# Varying a nanobody against a DUF1801 protein

The target was a DUF1801 domain-containing protein from Bacillota.

Target sequence: MKKNEQNVHTYIQSFPAHVQVKLQKLREIIKQCDPDVEEKIAWGVPTFYDHGYLLQIAAYQTYIGFYTNPEALQHFEKRLAPYKTNHKNTTHLPLDVDIDETLIKDMVTYCVQMNRKKSK

Starting nanobody, numbered sequentially rather than by an antibody scheme: DVQLVESGGGLVQPGGSLRLSCAASGRTDSINGMGWFRQAPGKEREFIGAIFVPEDETYYALSEKGRFTISRDNSKNTLYLQMNSLRPEDTAVYYCAALAWGSWGSSELKTYWGQGTLVTVSS

Modelled complex:
């Protein structure tokens, strides 16, 4: 892999295998929910766009940061109760817990719908 | 809006160290993250690293090699970049940036930039 090429694939490959698995799962869920999504690196992390900013993910030592618009985090507040959040735009997805795929799918779908409604 | 003022740039010899500062003012409660970028002559602007609020955990560009450390002063909305073991290829204009929610009623994240501070590494 060339060091001077930055994309979501090379970002994921820079981490240990157990982190890669979780990042790749999140990426797959996002693309399943939004086949038209644009993915790129912004501020050094995977960033996803569809009719504007959709969400970002970033790997840390013990969790993946899942960054969304505040409206999405507020909408899912009760379902996010098991997770550490900043009650604004950030949900911590612990690396030692399996991804709740249904929750993530619902959140991504909500974000896509909101972006597309705002653009109309 | 958010205003950012960088300071601490200058001329330094190879192997030397330099500490850059970035003071944020204005609508600082809208800031989701702060970070450092640089632009060397003839190159595109390059991400160095950032802190996303409220985690306060730093992360660095994949190309970063452990010579740079980002930190923040919680009491003053100041971001720091400590650069060690500097090399001529580190010569660049260094920019502070803030990722923040826009003006009243906006749901978009926007990037705000400082004016930049020049670092020259030369013997």
């Amino acid at each position: 892999m060339k060091k001077n090429e930055q994309n979501v694939h090379t970002y994921i490959q820079s981490f240990p295998a157990h982190v890669q698995v979780k990042l790749q799962k999140l990426r797959e869920i996002i693309k399943q929910c939004d086949p038209d999504v644009e993915e790129k690196i912004a501020w050094g992390v995977p960033t996803f766009y569809d009719h504007g900013y959709l969400l970002q993910i970033a790997a840390y030592q013990t969790y993946i940061g899942f960054y969304t618009n505040p409206e999405a985090l507020q909408h899912f507040e009760k379902r996010l109760a098991p997770y550490k959040t900043n009650h604004k735009n950030t949900t911590h997805l612990p690396l030692d817990v399996d991804i709740d795929e249904t929750l993530i799918k619902d959140m991504v779908t909500y974000c896509v719908q909101m972006n597309r409604k705002k653009s109309k | 809006d958010v205003q950012l003022v960088e300071s601490g740039g200058g001329l330094v010899q190879p192997g030397g160290s330099l500490r850059l500062s970035c003071a944020a003012s204005g609508r600082t409660d809208s800031i989701n993250g702060m970070g450092w970028f640089r632009q060397a002559p003839g190159k595109e602007r390059e991400f160095i690293g950032a802190i996303f609020v409220p985690e306060d955990e730093t992360y660095y560009a994949l190309s970063e090699k452990g010579r740079f450390t980002i930190s923040r002063d919680n009491s003053k909305n100041t971001l720091y970049l400590q650069m060690n073991s500097l090399r001529p290829e580190d010569t660049a204009v260094y920019y502070c940036a803030a990722l923040a929610w826009g003006s009243w009623g906006s749901s978009e994240l926007k990037t705000y930039w400082g004016q930049g501070t020049l670092v020259t590494v030369s013997s």

Every structure and every change in binding described here was computed, not measured.

## The loops beside the target's K88 and K118

Trial 1 made S107T in the binder's CDR3, where the serine hydrogen-bonded to the target's K118. In the model, S107T appeared to leave binding no better or worse, so the starting design remained the running best. The threonine only grazed the target's N115 and K118, which suggests that the original hydrogen bond contributed little.

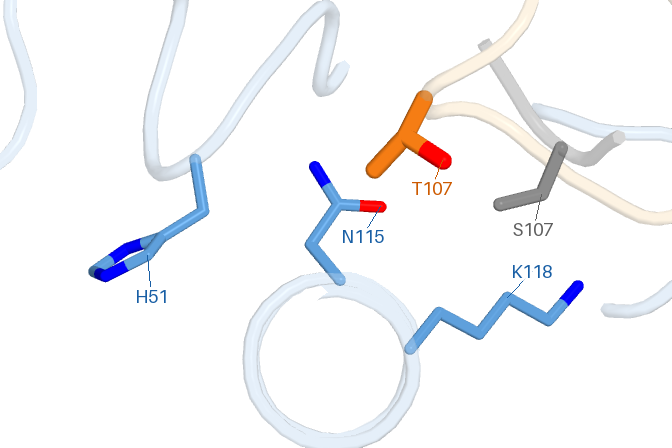
S107T is shown near the target's H51, N115 and K118, with the old binder laid onto the new pose, the old side chain gray, the new one orange and target residues blue. In every panel, a dashed line is a polar contact in that particular model; some don't hold up in repeat predictions, and the text doesn't count them.

Trial 2 made D29S in CDR1, where the aspartate was linked to the target's K88 by a backbone hydrogen bond. Carrying D29S, the binder was predicted to bind worse than the running best. The variant could not be placed reliably on the target. Losing a negative charge near a lysine may have mattered, though there were no trustworthy contacts to check this against.

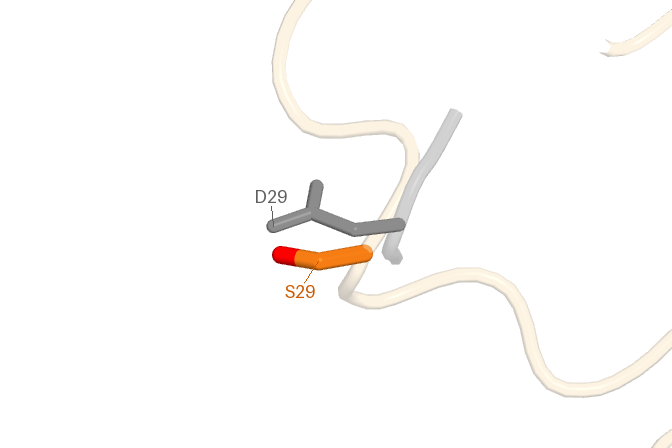
D29S is shown with no target residue close enough to be drawn.

Trial 3 combined S30K+G35A in CDR1. The serine had brushed the target's K88, and the glycine its W43. Compared with the running best, the variant's computed binding was judged worse. Its pose was uncertain. A lysine could be repelled by K88, and an added methyl group could crowd W43, but neither mutation was tested alone.

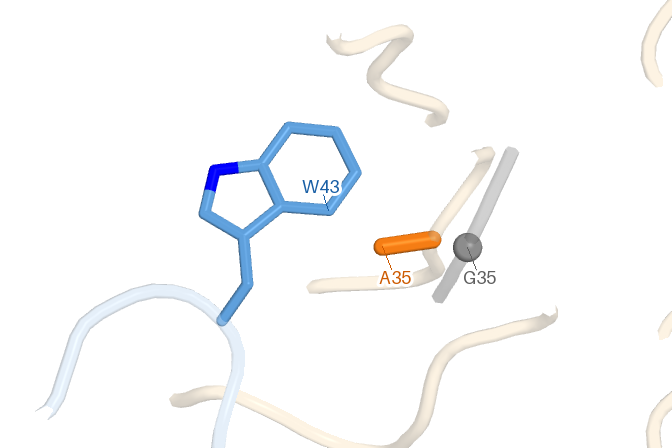
G35A is shown beside the target's W43.

Trial 4 paired N32P+V53I. The binder's N32 in CDR1 rested against the target's N89, while V53 in CDR2 just reached the target's N86 and T90. This sequence was predicted to bind more loosely, and no dependable pose emerged. Proline removes a polar side chain and restricts the backbone, while isoleucine adds bulk, so either could have disturbed its loop.

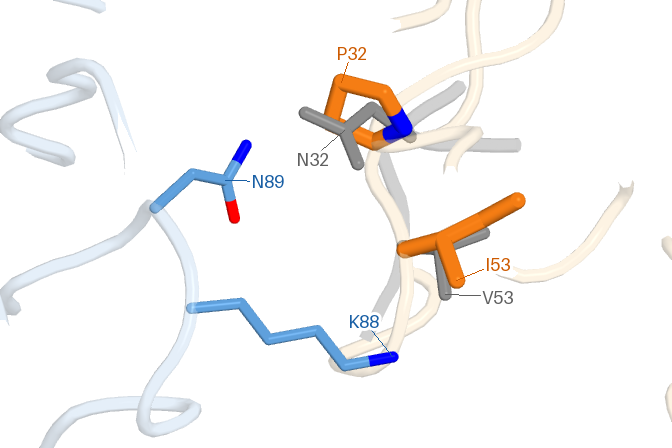
N32P+V53I is shown with the target's K88 and N89.

## The target's W43 and the surrounding loop contacts

Trial 5 tested E55T+T111F. In CDR2, E55 lay against the target's Y63 and H92 and hydrogen-bonded to the histidine. In CDR3, T111 both touched and hydrogen-bonded to the target's W43. Modelled engagement of the target waned, and the variant's placement was unreliable. Both mutations replaced hydrogen-bonding residues, one with a shorter side chain and one with a large nonpolar ring, and either might explain the decline.

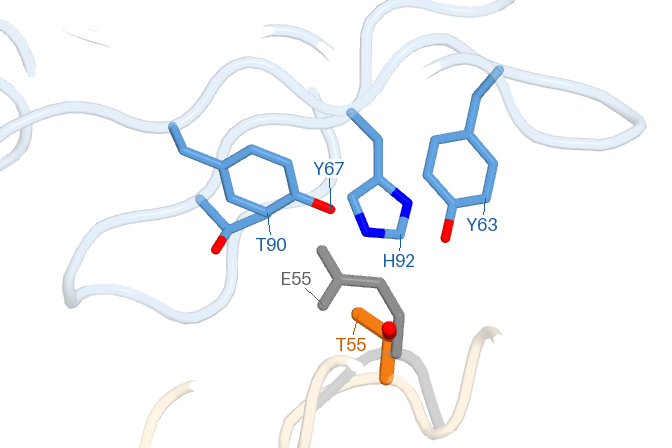
E55T is shown with the target's Y63, Y67, T90 and H92, with the variant laid onto the earlier design's pose.

Trial 6 made A97F+W101N in CDR3. The alanine sat against the target's W43, and the tryptophan against its N69 and P70. In the model, the pair appeared to leave the binder worse at binding, with no clear pose. Phenylalanine may have been too large for the alanine's space, or asparagine too small to replace the tryptophan's broad surface.

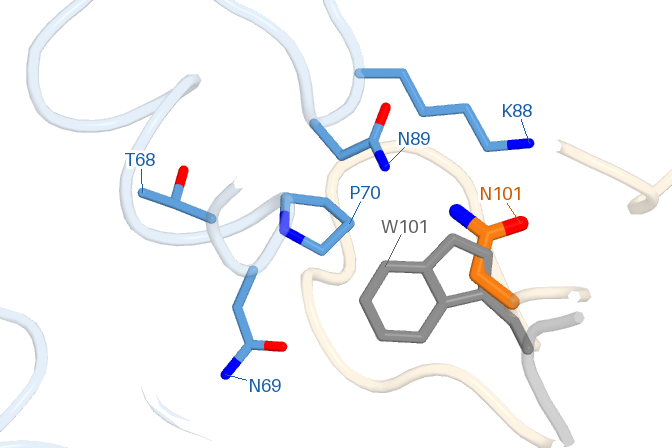
W101N is shown near the target's N69, P70 and N89, with the variant laid onto the earlier design's pose.

Trial 7 combined G33I+T111N. The CDR1 glycine made only glancing contact with the target's W43, while the CDR3 threonine leaned on that residue and hydrogen-bonded to it. Carrying both mutations, the binder was predicted to bind far better, and it became the running best.

The new I33 packed against W43, and N111 kept a hydrogen bond to it. The pose shifted: the binder's L62 reached the target's Y11, while the binder's F52 left W43 and its E55 left the target's H92. A branched hydrocarbon plausibly suits a tryptophan ring better than glycine does, although this trial alone could not divide the credit.

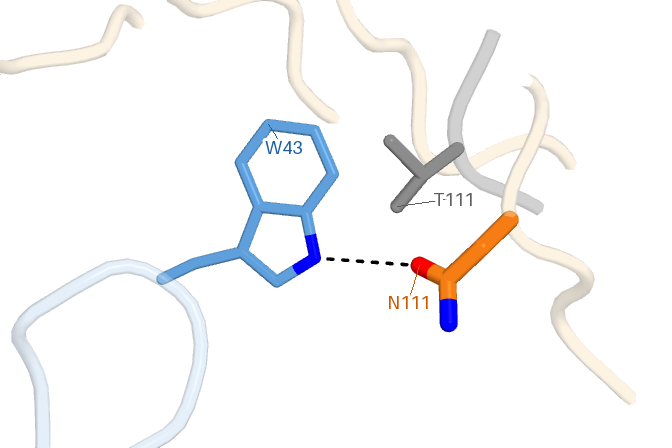
T111N is shown beside the target's W43.

Trial 8 made S107F in CDR3, where the serine now hydrogen-bonded to the target's N115. Against the new running best, the variant's predicted binding was judged worse. The phenylalanine lay against the target's N69 and M114, and the binder's E55 regained its hydrogen bond to the target's H92. Those gains do not explain the result, but since threonine had been tolerated earlier, this position may prefer a small polar residue.

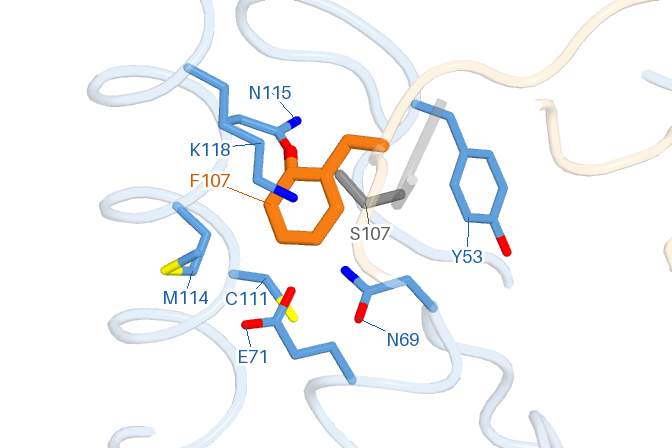
S107F is shown among target residues including N69, M114, N115 and K118.

Trial 9 paired G35N+E57L. The binder's G35 skimmed the target's W43, while E57 in CDR2 contacted the target's Y60 and Y63 and hydrogen-bonded to the latter. The sequence was predicted to bind far more loosely and gave no reliable pose. Leucine cannot make glutamate's side-chain hydrogen bonds, and asparagine might crowd W43, as alanine might have in trial 3. The pairing left both explanations open.

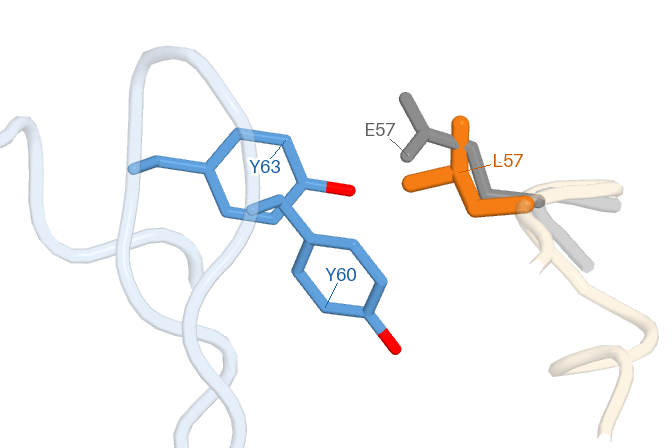
E57L is shown with the target's Y60 and Y63.

Trial 10 made I33A, changing the CDR1 isoleucine that lay against the target's W43. Predicted engagement of the target waned sharply. Alanine still touched W43, but the binder's Y59 lost its hydrogen bond to that residue's backbone, and the binder's L62 left the target's Y11. This single mutation showed that position 33 mattered in the model, probably because isoleucine fills space beside the ring that a methyl group cannot.

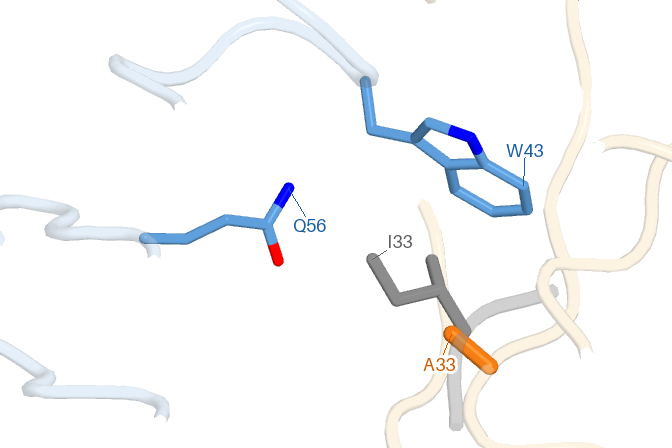
I33A is shown with the target's W43 and Q56.

## CDR2 near the target's V45 and N86

Trial 11 made Y59N in CDR2. The tyrosine hydrogen-bonded to the backbone of the target's W43 and rested on its V45. In the model, Y59N appeared to leave the binder far better at binding, and it joined G33I+T111N in the running best.

The asparagine nestled against the target's G44, V45 and Y60 and hydrogen-bonded to Y60. The binder's F52 gained contact with the target's W43 and V45, and its E55 hydrogen-bonded to the target's H92. In exchange, the binder gave up hydrogen bonds from N32 to the target's N89 and from N111 to W43, along with its L62 contact with the target's Y11. A shorter polar side chain may have let CDR2 settle more snugly.

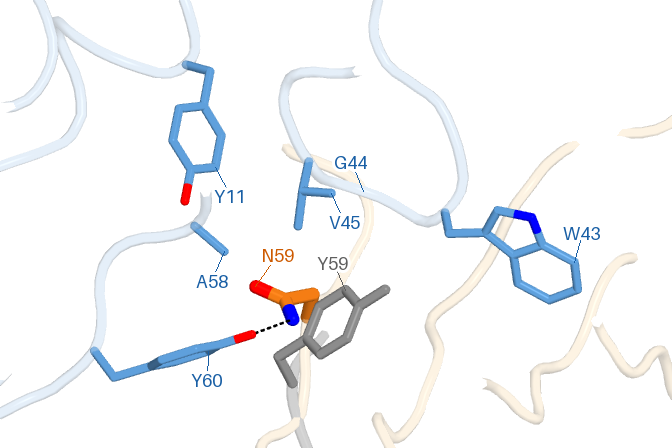
Y59N is shown among target residues including W43, G44, V45 and Y60.

Trial 12 combined P54N+N111T. The CDR2 proline sat against the target's N86, and the CDR3 asparagine by now scarcely reached the target's W43. Carrying this pair, the binder was predicted to bind better, and it became the running best, with position 111 back to its starting threonine.

The new N54 hydrogen-bonded to the target's T90, and T111 packed against W43. The binder's N32 recovered its bond to the target's N89, and its E55 reached the target's Y60. Its F52 exchanged the target's W43 for Q56, while its E57 let go of the target's Y63. The added polar contact and the restored threonine packing could each have helped.

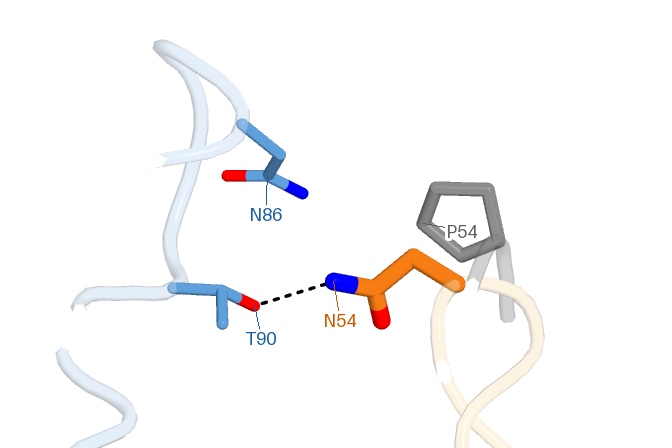
P54N is shown with the target's N86 and T90.

## CDR3 and the target's aromatic side chains

Trial 13 made A97W+G105K in CDR3. The alanine contacted the target's W43, while the glycine lightly touched its E71 and K118. Against the running best, computed binding was judged far worse.

The new tryptophan still met W43, and K105 made a backbone hydrogen bond with K118. However, the pose shifted, the binder's F37 and A50 came away from W43, and its E55 lost packing against the target's Y67. A large ring at position 97 may have displaced its neighbors, though the lysine could also have contributed.

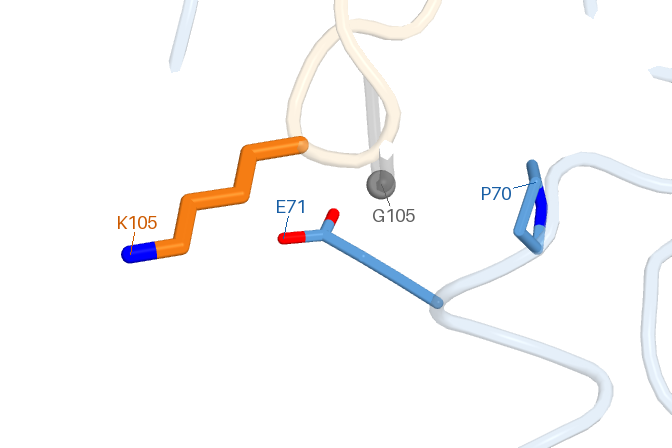
G105K is shown with the target's P70 and E71.

Trial 14 tested I33L+A97F, changing binder residues that both rested on the target's W43. The sequence was predicted to bind far more loosely. Both replacements still touched W43, and the binder's S106 gained a hydrogen bond to the target's K118, but its N59 and S107 lost the target's G44 and N69, respectively. Too much bulk at position 97 would fit trials 6 and 13 as well, although leucine's different branching could not be ruled out.

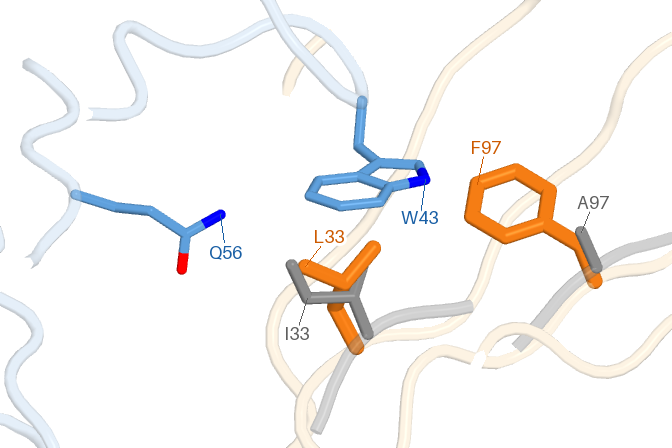
I33L+A97F is shown with the target's W43 and Q56.

Trial 15 made F52N in CDR2, where the phenylalanine lay across the target's V45, Q56 and Y67. Modelled engagement of the target fell steeply.

Asparagine kept contact with Y67 and hydrogen-bonded to the target's Y60. Its neighbors changed partners too: the binder's N54 bonded to the target's K88 instead of T90, and the binder's E55 traded contacts with the target's Y60 and Y63 for N86 and T90. The new hydrogen bonds apparently could not make up for an aromatic ring covering a largely nonpolar patch.

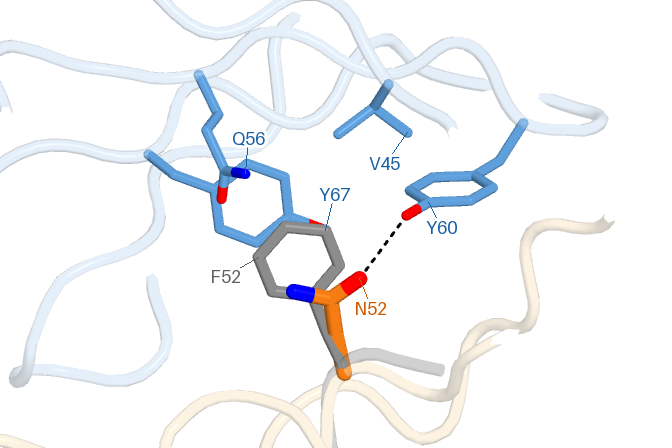
F52N is shown with the target's V45, Q56, Y60 and Y67.

Trial 16 paired A50L+L109W. The CDR2 alanine touched the target's W43, and the CDR3 leucine its Y53. In the model, these mutations appeared to leave the binder far worse at binding.

Both replacements kept those partners, and W109 also reached the target's N69 and N89. The pose shifted, bringing new contacts with the target's K88, Y60 and Y63, but the binder's F52 left the target's V45 and Q56, and its N54 lost the bond to the target's T90. Either enlarged side chain may have pushed CDR2 out of place.

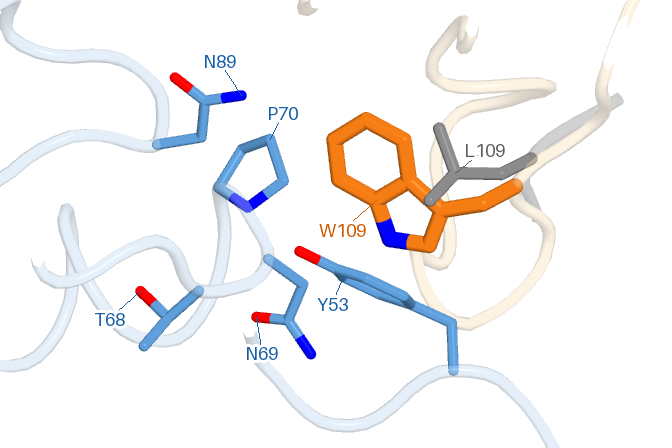
L109W is shown among target residues including Y53, N69 and N89.

Trial 17 made L109D alone, replacing the leucine that rested on the target's Y53. Carrying L109D, the binder was predicted to bind worse than the running best. Aspartate still contacted Y53, but the pose moved. The binder's F52 reached the target's W43, its E55 swapped contacts with the target's Y60 and Y63 for hydrogen bonds to N86 and T90, and its N54 lost T90. A short, charged side chain is probably a poorer partner for the tyrosine ring than leucine.

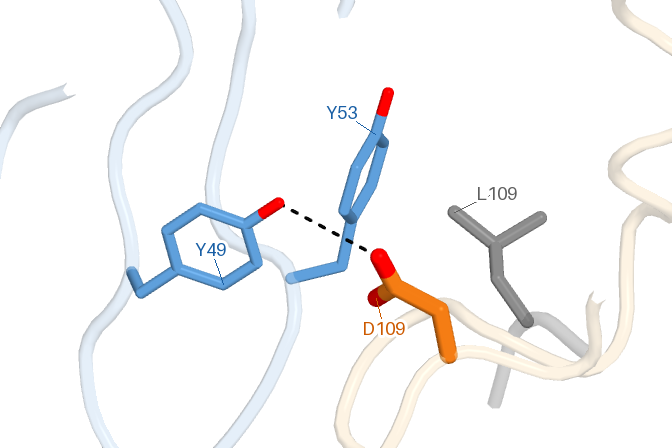
L109D is shown with the target's Y49 and Y53, with the old binder laid onto the new pose.

## The interface as a whole

The best design overall came from trial 12. It differed from the start by G33I+P54N+Y59N and was predicted to bind far better, with a confidently modelled interface.

Final sequence: DVQLVESGGGLVQPGGSLRLSCAASGRTDSINIMGWFRQAPGKEREFIGAIFVNEDETNYALSEKGRFTISRDNSKNTLYLQMNSLRPEDTAVYYCAALAWGSWGSSELKTYWGQGTLVTVSS

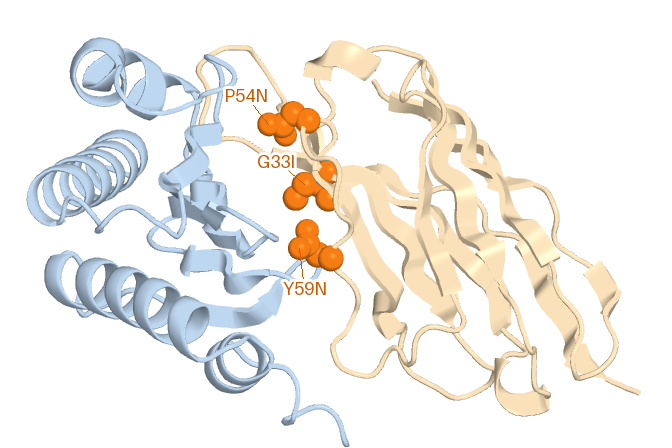
The whole final complex is shown with the target pale blue, the binder pale orange and the side chains that differ from the start as orange spheres.

The predictions favor a binder that surrounds the target's W43 with closely fitted, mostly nonpolar side chains: I33, A50, A97, L99 and T111 from the loops, and F37 and F47 from the framework. Isoleucine at position 33 was strongly preferred to alanine.

In CDR2, they favor an aromatic F52 over the target's V45, Q56 and Y67, with polar residues around it. The clearest case is a compact N59 bonding to the target's Y60. The binder's N54, E55 and E57 also supplied hydrogen bonds, though none was tested alone. In CDR3, the favored design keeps a broad W101 against the target's N69 and P70, and a medium-sized, nonpolar L109 against the target's Y53.

The predictions argue against replacing the binder's F52 with a small polar residue, putting a negative charge at 109 or placing a large ring at 107. They also suggest keeping binder positions 35, 50 and 97 small, since every variant that enlarged one fared worse, although always alongside a second mutation.